# Redesigning a Nanobody Against a Synthetase Subunit: Changes from Arg110 to Phe106

The target is the alpha subunit of phenylalanyl-tRNA synthetase from the Bacteroidota/Chlorobiota group, possibly a single domain of it: MKKDIEFPQIENVFVTIAKNEEKDMWQVYLLNRHQEQLDTVMVTSKGYGKKGGKEQKTSVLRHMIPQIEPGEYALIEPIDQQVFHLNNEYWVSFFIKGQLYDKKYIFVPETIIQDNLSFIKELGMQGVLHQ

The starting binder is a nanobody of 122 residues, numbered sequentially along the chain: QVQLQESGGGLVQAGGSLRLSCAASGNISGIIAMGWYRQAPGKEREFVASILIGGKIYYADSVKGRFTISRDNAKNTVYLQMNSLKPEDTAVYYCAVVVLLDEEFFEVDRYWGQGTQVTVSS

Folding the sequences together gives this model.
Amino acid sequence: MKKDIEFPQIENVFVTIAKNEEKDMWQVYLLNRHQEQLDTVMVTSKGYGKKGGKEQKTSVLRHMIPQIEPGEYALIEPIDQQVFHLNNEYWVSFFIKGQLYDKKYIFVPETIIQDNLSFIKELGMQGVLHQ
Amino acid sequence: QVQLQESGGGLVQAGGSLRLSCAASGNISGIIAMGWYRQAPGKEREFVASILIGGKIYYADSVKGRFTISRDNAKNTVYLQMNSLKPEDTAVYYCAVVVLLDEEFFEVDRYWGQGTQVTVSS
């Protein structure tokens, strides 16, 4: 039987969906505002929900980023406004100082709206920051 | 799906040495990290050392300079050489592995050994 050990919750590692005004597109980024580097970052993204009463799902995409230094960020993928009505889920796993952490970030349908945008200084873009 | 067998614990006097071993077997192709944790009575389990698939090694501050982690990839075995042992090192030592279960979906999980007792007498 596997012992149930509570690991510390991860803080200051964020997923953001931000508008790139120069390219007229939305992009998903991982931000490392933690004070240690992230190693072996593994991201799985998927969308799911309903449209017109029918189930809708996107492809499952995966990304691996060897490391992200403190204060840095990485582009995960572009995202199309046409999927903002879905739940957009990002499962992220990484190591900090040799210990594994993971976190699920879910942008529910009404998350990516004008009223929720804020300036993301690392990117120089307006976006929604998911804690 | 992963079985871990620890060995090398025991009773030792302060200043002495022990070497712990942990052999992994079963569905081991997905192991991306191996390491050691310890738990003293009445305390939470704490990190001791780990070695990641790329070879990067980490130690808790309390053991740095005294403990050395190493790995034999051919045997899927991780070792912890513990030198200059102190009574404060007394604990059950657990081997831990992190396994990538599904590369397509990046399903990752942790497996623990049964633990081996290390007792350091003064």
């Amino acid at each position: 039987m596997k012992k149930d050990i509570e690991f510390p919750q991860i803080e200051n590692v964020f997923v953001t969906i931000a508008k790139n005004e120069e390219k007229d597109m939305w992009q998903v980024y991982l931000l490392n505002r933690h004070q240690e580097q992230l190693d072996t970052v593994m991201v799985t993204s998927k969308g799911y929900g309903k449209k017109g009463g029918k189930e809708q799902k996107t492809s499952v995409l995966r990304h691996m980023i060897p490391q992200i230094e403190p204060g840095e960020y990485a582009l995960i993928e572009p995202i199309d406004q046409q999927v903002f009505h879905l739940n957009n889920e990002y499962w992220v796993s990484f190591f900090i100082k040799g210990q594994l952490y993971d976190k699920k970030y879910i942008f529910v349908p009404e998350t990516i709206i004008q009223d929720n945008l804020s300036f993301i200084k690392e990117l120089g873009m307006q976006g929604v920051l998911h804690q | 799906q992963v079985q871990l067998q620890e060995s090398g614990g025991g009773l030792v006097q302060a200043g002495g040495s022990l070497r712990l071993s942990c052999a992994a077997s079963g569905n081991i192709s997905g192991i991306i990290a191996m390491g050691w944790y310890r738990q003293a009575p009445g305390k939470e389990r704490e990190f001791v050392a780990s070695i990641l698939i790329g070879g990067k090694i980490y130690y808790a501050d309390s053991v740095k300079g005294r403990f050395t982690i190493s790995r034999d990839n051919a045997k899927n075995t991780v070792y912890l050489q513990m030198n200059s042992l102190k009574p404060e090192d007394t604990a059950v030592y657990y081997c831990a592995v992190v396994v990538l279960l599904d590369e397509e979906f990046f399903e990752v999980d942790r497996y623990w050994g049964q633990g081996t007792q290390v007792t350091v007498s003064s």

## The site

The nanobody covered a mixed surface. At its centre lay the target's hydrophobic Met42, Phe95 and Leu100, met by the binder's Ile32, Ala33, Leu52, Val98 and Val108. To one side, the target's Asp39 was held by Lys56 through a salt bridge and by Tyr58 through a hydrogen bond, while Ser50 bonded to the backbone of Gly98. To the other side, Phe105 and Phe106 of the third loop (CDR3) lay along the target's Thr44, Val60, Arg62 and His63.

Structures and binding effects alike are computed here, not measured in any experiment. Each mutant is compared with the baseline, the best design so far.

## Arg110 to Gln

Outcome of Arg110 to Gln: predicted to stabilize the complex with the target. At the end of CDR3, Arg110 had rested against the target's Phe7. Gln110 made only marginal contact with Ile5, Phe7 and Leu100, while the binder's Tyr37 settled against Gln99. Arginine's charge probably gained little beside a phenylalanine, so losing it may have cost little. This mutant became the baseline.

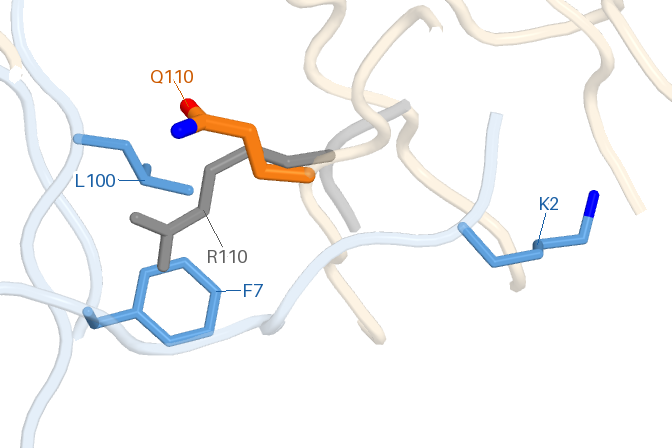
Arg110 to Gln in close-up, with the old side chain in gray, the new one in orange and the target's Lys2, Phe7 and Leu100 in blue. These views use one predicted model apiece and draw its polar contacts as dashes; the description keeps to bonds found in a majority of the models.

## Phe105 to Ala and Phe106 to Asp

Swapping in Phe105 to Ala and Phe106 to Asp was predicted to leave the binder about as good as before. Phe105 had packed against Val60 and Phe106 against Met42, Arg62, His63 and Met64. In their place, Asp106 formed a salt bridge with the target's Lys46, and the loop backbone bonded to Thr44 and Arg62. The new charge pairing may have offset the lost hydrophobic contact. The baseline stood.

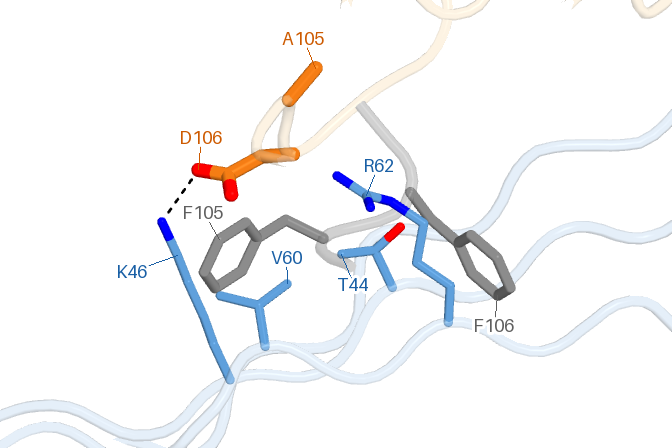
Phe105 to Ala and Phe106 to Asp, with the old binder laid onto the new pose and the target's Thr44, Lys46, Val60 and Arg62 shown.

## Tyr58 to His

Carrying Tyr58 to His, the binder was predicted to attach with about equal firmness. In CDR2, Tyr58 had bonded to Asp39 and lain against Lys97 and Gly98. His58 lost the bond but kept both other contacts, which may be why so little changed. The baseline stayed as it was.

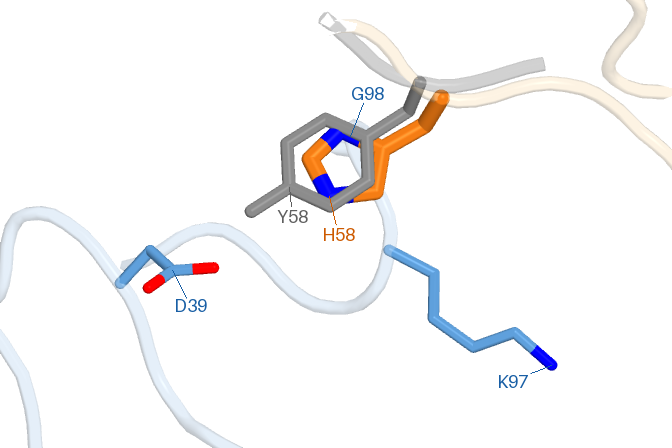
Tyr58 to His beside the target's Asp39, Lys97 and Gly98.

## Phe106 to Ser

When introduced into this binder, Phe106 to Ser had almost no predicted effect on binding. The small, polar Ser106 gave up the packing on Met42, Arg62, His63 and Met64. Its backbone bonded to Thr44, replacing the bond Phe105 had made there, and the neighbouring Glu107 moved against Trp91. These new contacts may have made up for the lost ring. The mutant was not carried forward.

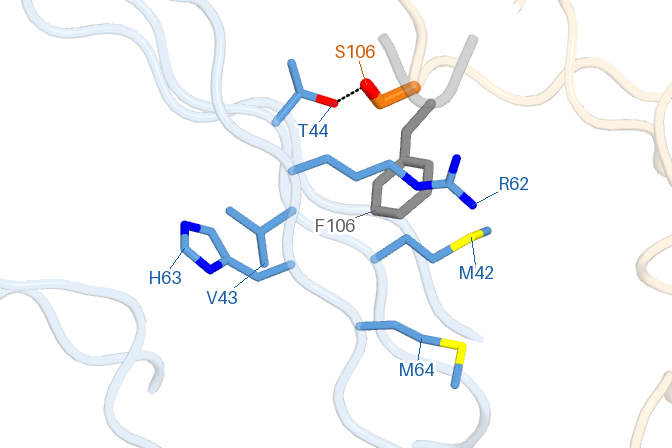
Phe106 to Ser near the target's Met42, Val43, Thr44, Arg62, His63 and Met64.

## Gly54 to Asn

With Gly54 to Asn applied to the binder, predicted binding went up. Gly54, in CDR2, had no steady contact with the target. Asn54 formed a hydrogen bond to Asp39, Lys56 added one to Gln37, and the backbone of Glu104 bonded to Arg62. Glycine has no side chain to offer, so a polar one within reach of Asp39 is a likely source of the gain. This mutant became the baseline.

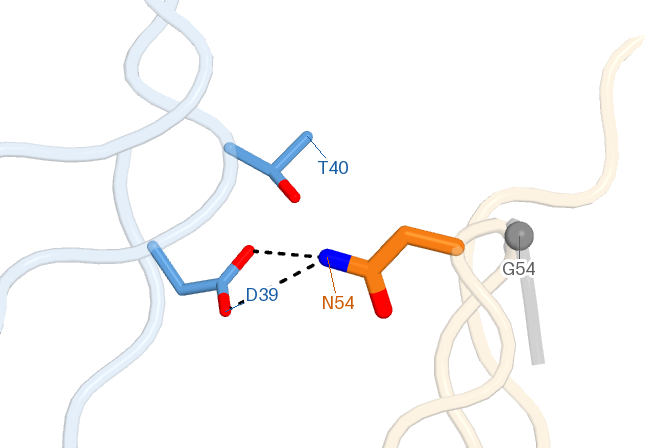
Gly54 to Asn beside the target's Asp39 and Thr40.

## Lys56 to Tyr and Glu104 to Trp

The binder was altered by Lys56 to Tyr and Glu104 to Trp. Its predicted grip on the target was thereby loosened. Lys56 had paired with Asp39 and bonded to Gln37 and Gln67, whereas Tyr56 only grazed Gln67. Trp104 lay against Arg62, but the backbone bond there was gone, as was Asn54's bond to Asp39. Tyrosine has no positive charge to pair with Asp39, a probable part of the loss, though the two changes were not separated. The baseline stood.

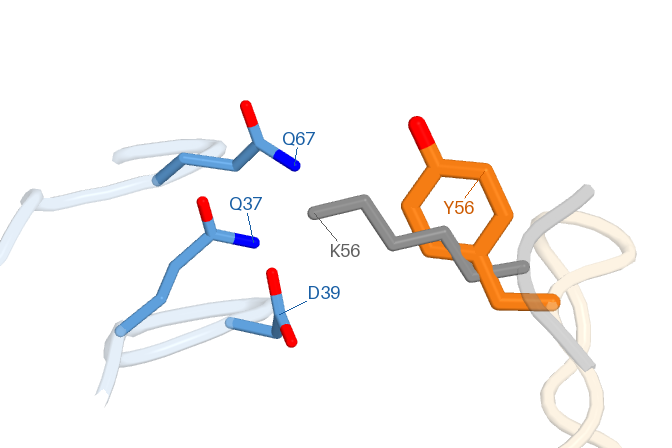
Lys56 to Tyr beside the target's Gln37, Asp39 and Gln67.

## Phe105 to Met, Glu107 to Arg and Asp109 to Lys

Outcome of Phe105 to Met, Glu107 to Arg and Asp109 to Lys together: predicted to stabilize the complex with the target. Met105, still hydrophobic, kept the packing on Val60, and its backbone bonded to Thr44. Neither Arg107 nor Lys109 made steady contact, like the acidic residues they replaced, and Glu104 lost its backbone bond to Arg62. The contacts do not show which change mattered. All three went into the new baseline.

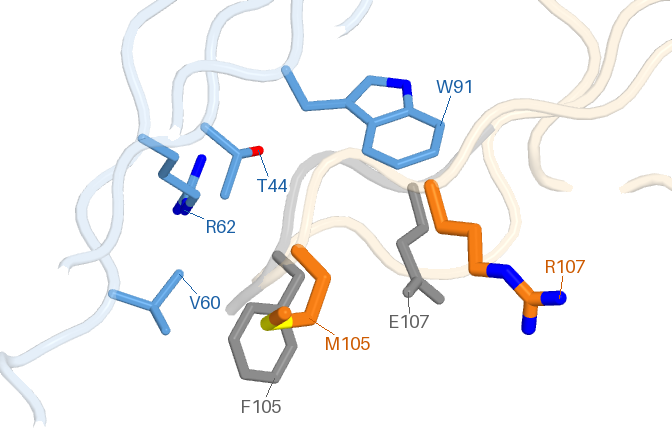
Phe105 to Met and Glu107 to Arg near the target's Thr44, Val60, Arg62 and Trp91.

## Asn54 to Asp, Val108 to Ile and Gln110 to Glu

Swapping in Asn54 to Asp, Val108 to Ile and Gln110 to Glu was predicted to leave the binder weaker. Asp54 lost the hydrogen bond to the target's Asp39, and Lys56 lost its bond to Gln37. Ile108 kept Val108's contacts with Met42 and Leu100, and Glu110 only skimmed Lys3 and Phe7. Two negative charges facing each other at positions 54 and 39 would be expected to repel, but the three changes came together. The baseline was kept.

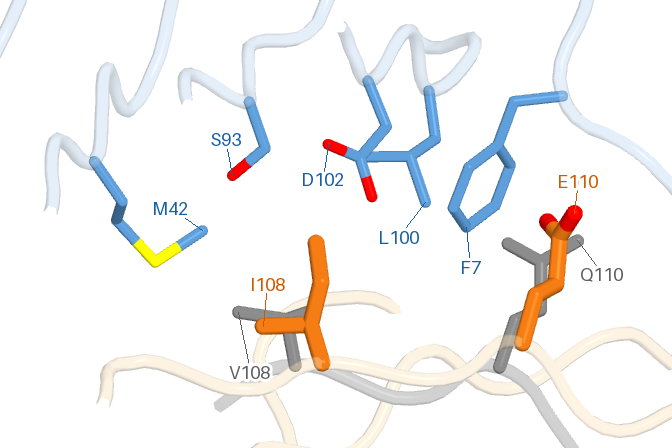
Val108 to Ile and Gln110 to Glu near the target's Phe7, Met42, Ser93, Leu100 and Asp102.

## Leu52 to Phe and Tyr58 to Ser

Carrying Leu52 to Phe and Tyr58 to Ser, the binder was predicted to attach far less firmly. Phe52 still met Phe95 but not Asp39. Ser58 kept Lys97 but lost Gly98 and the bond to Asp39. The bonds from Ser50 to Gly98 and from Asn54 to Asp39 also vanished, and a new salt bridge between Arg107 and the target's Asp102 did not compensate. Serine is probably too small to cover what tyrosine covered, though the bulkier Phe52 may share the blame. The baseline stood.

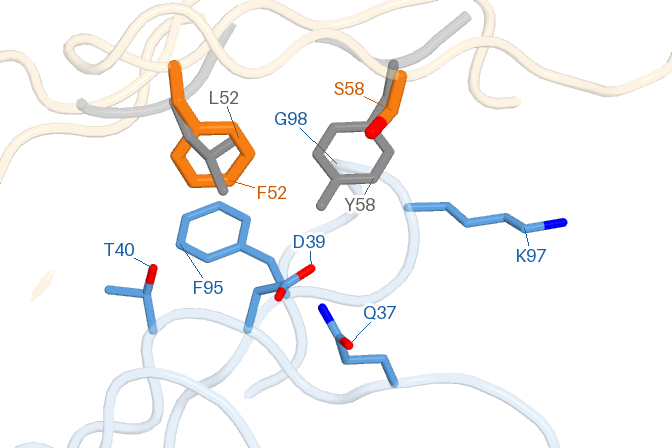
Leu52 to Phe and Tyr58 to Ser near the target's Gln37, Asp39, Thr40, Phe95, Lys97 and Gly98.

## Glu103 to Gly

When introduced into this binder, Glu103 to Gly was predicted to impair binding. In CDR3, the backbone of residue 103 bonded to Arg62 before and after. The binder's Asp102 even gained a salt bridge with Arg62, but in CDR2 Asn54 lost its bond to Asp39, Lys56 its bond to Gln37 and Leu52 its contact with Asp39. Those losses match the weaker prediction, but the contacts do not explain how a change at 103 caused them. The baseline was unchanged.

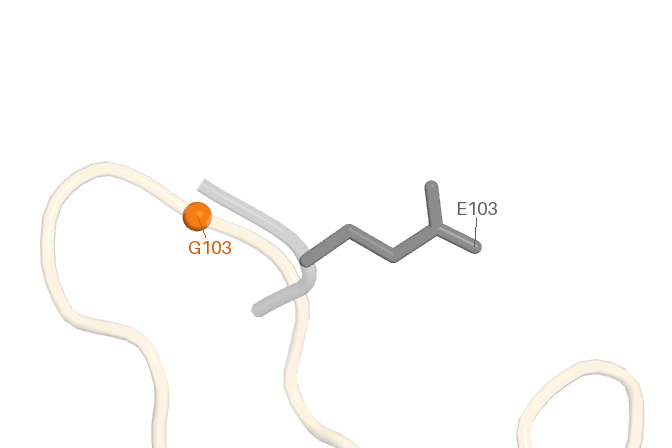
Glu103 to Gly, with the old binder laid onto the new pose and no target residue close enough to be drawn.

## Ser29 to Phe and Met105 to Ser

With Ser29 to Phe and Met105 to Ser applied to the binder, predicted binding went up. Residue 29, in CDR1, had no steady target contact in either form. Ser105 gave up Val60, lay against Thr44 and bonded through its backbone to Arg62. The backbones of Phe106 and Arg107 now both bonded to Thr44. A smaller residue at 105 may have let the loop sit closer, but Phe29 cannot be ruled out as a contributor. This mutant became the baseline.

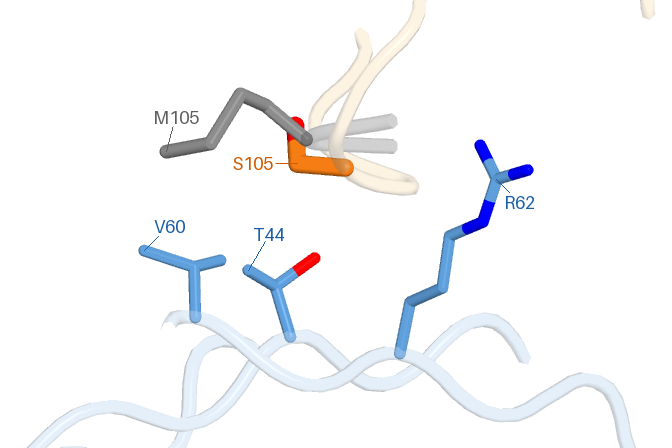
Met105 to Ser near the target's Thr44, Val60 and Arg62.

## Ile32 to Val

The binder was altered by Ile32 to Val. Its predicted grip on the target was thereby kept about as it was. Val32, in CDR1, still packed against Met42 and Phe95. It is only slightly smaller than isoleucine and equally hydrophobic, which probably explains the small effect. The baseline stayed in place.

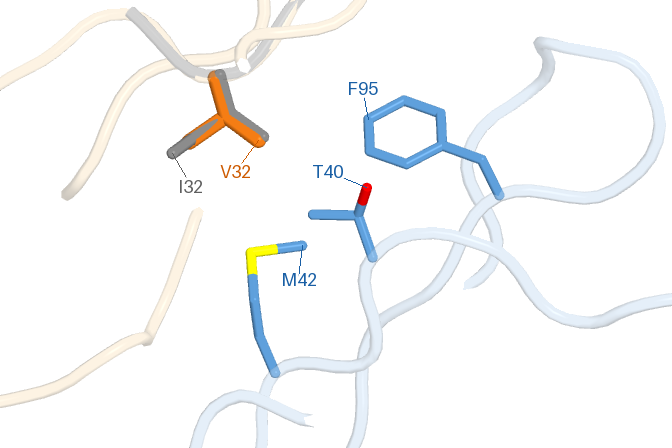
Ile32 to Val near the target's Thr40, Met42 and Phe95.

## Ile32 to Leu, Ser105 to Phe and Arg107 to Glu

Outcome of Ile32 to Leu, Ser105 to Phe and Arg107 to Glu together: predicted to destabilize the complex with the target, and by a large margin. Leu32 kept Met42 and Phe95, and Phe105 regained Val60 and a backbone bond to Thr44. Glu107, however, held nothing steadily where Arg107 had contacted Thr44 and Trp91, and Asn54 lost its bond to Asp39. Losing Arg107's contacts is a likely part of the drop, but the changes were not tested apart. The baseline stood.

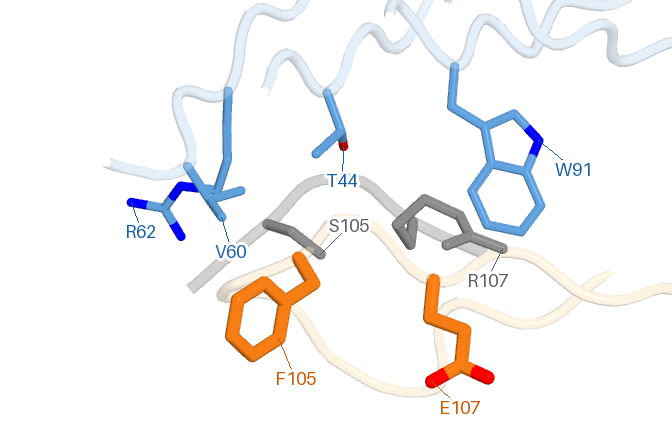
Ser105 to Phe and Arg107 to Glu near the target's Thr44, Val60, Arg62 and Trp91.

## Glu104 to Asp

Swapping in Glu104 to Asp was predicted to leave the binder about equally good. Both residues sat at the edge of the interface, just reaching Val60 and Arg62. Aspartate is shorter but carries the same charge, which fits the small effect. The baseline was kept.

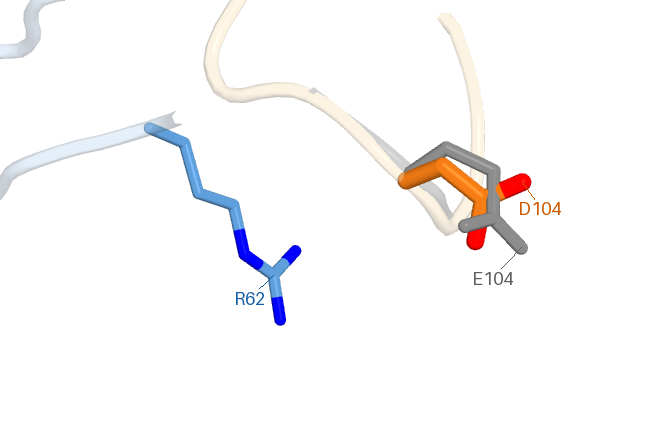
Glu104 to Asp beside the target's Arg62.

## Phe106 to Thr and Gln110 to Asp

Carrying Phe106 to Thr and Gln110 to Asp, the binder was predicted to attach far less firmly. Phe106 had packed against Met42, Arg62, His63 and Met64, with a backbone bond to Thr44, while Gln110 made slight contact with Leu100. The model could not place either new residue reliably, so there are no new contacts to explain the drop. Threonine cannot replace an aromatic ring, yet Ser106 had cost little in an earlier baseline, so Asp110 or the altered loop may matter too. The baseline stood.

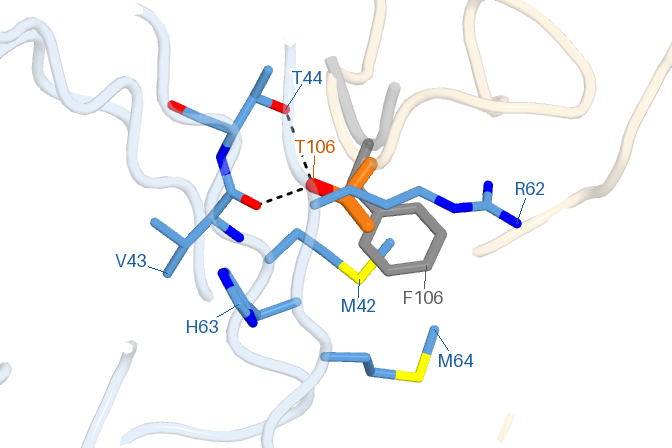
Phe106 to Thr near the target's Met42, Val43, Thr44, Arg62, His63 and Met64.

## The final design

The best design overall was the mutant that brought in Phe29 and Ser105. It also carries Asn54, Arg107, Lys109 and Gln110, and is predicted to bind far better than the starting nanobody: QVQLQESGGGLVQAGGSLRLSCAASGNIFGIIAMGWYRQAPGKEREFVASILINGKIYYADSVKGRFTISRDNAKNTVYLQMNSLKPEDTAVYYCAVVVLLDEESFRVKQYWGQGTQVTVSS

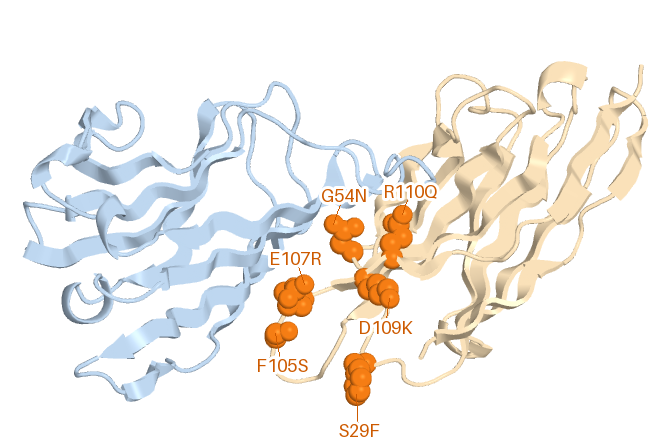
The whole final complex, with the target in pale blue, the binder in pale orange and the side chains that differ from the start as orange spheres.

## What this target wants from a binder

The predictions favor a hydrophobic centre flanked by polar contacts. Against Met42, Phe95 and Leu100, positions 32, 98 and 108 supply compact hydrophobic side chains, and valine served about as well as isoleucine at 32.

Around Asp39, they favor a positive charge at 56 and a neutral hydrogen-bonding residue at 54. Changes that removed the lysine or put an acid at 54 fared worse, though always in company. At 58, a ring that covers Lys97 and Gly98 seems to matter more than the bond to Asp39, since histidine was tolerated, while serine appeared only in a much weaker pair.

Along Thr44 and Arg62, backbone hydrogen bonds from CDR3 recur in the best design. Position 105 accepted several side chains, with serine in the best design. Arginine at 107 is favored over glutamate, though neither was tested alone. Phenylalanine at 106 makes broad contact, but its importance seems to depend on the rest of the loop. Glycine at 103 is best avoided. At 110, neutral glutamine was favored over arginine, and both acidic replacements appeared only in weaker combinations.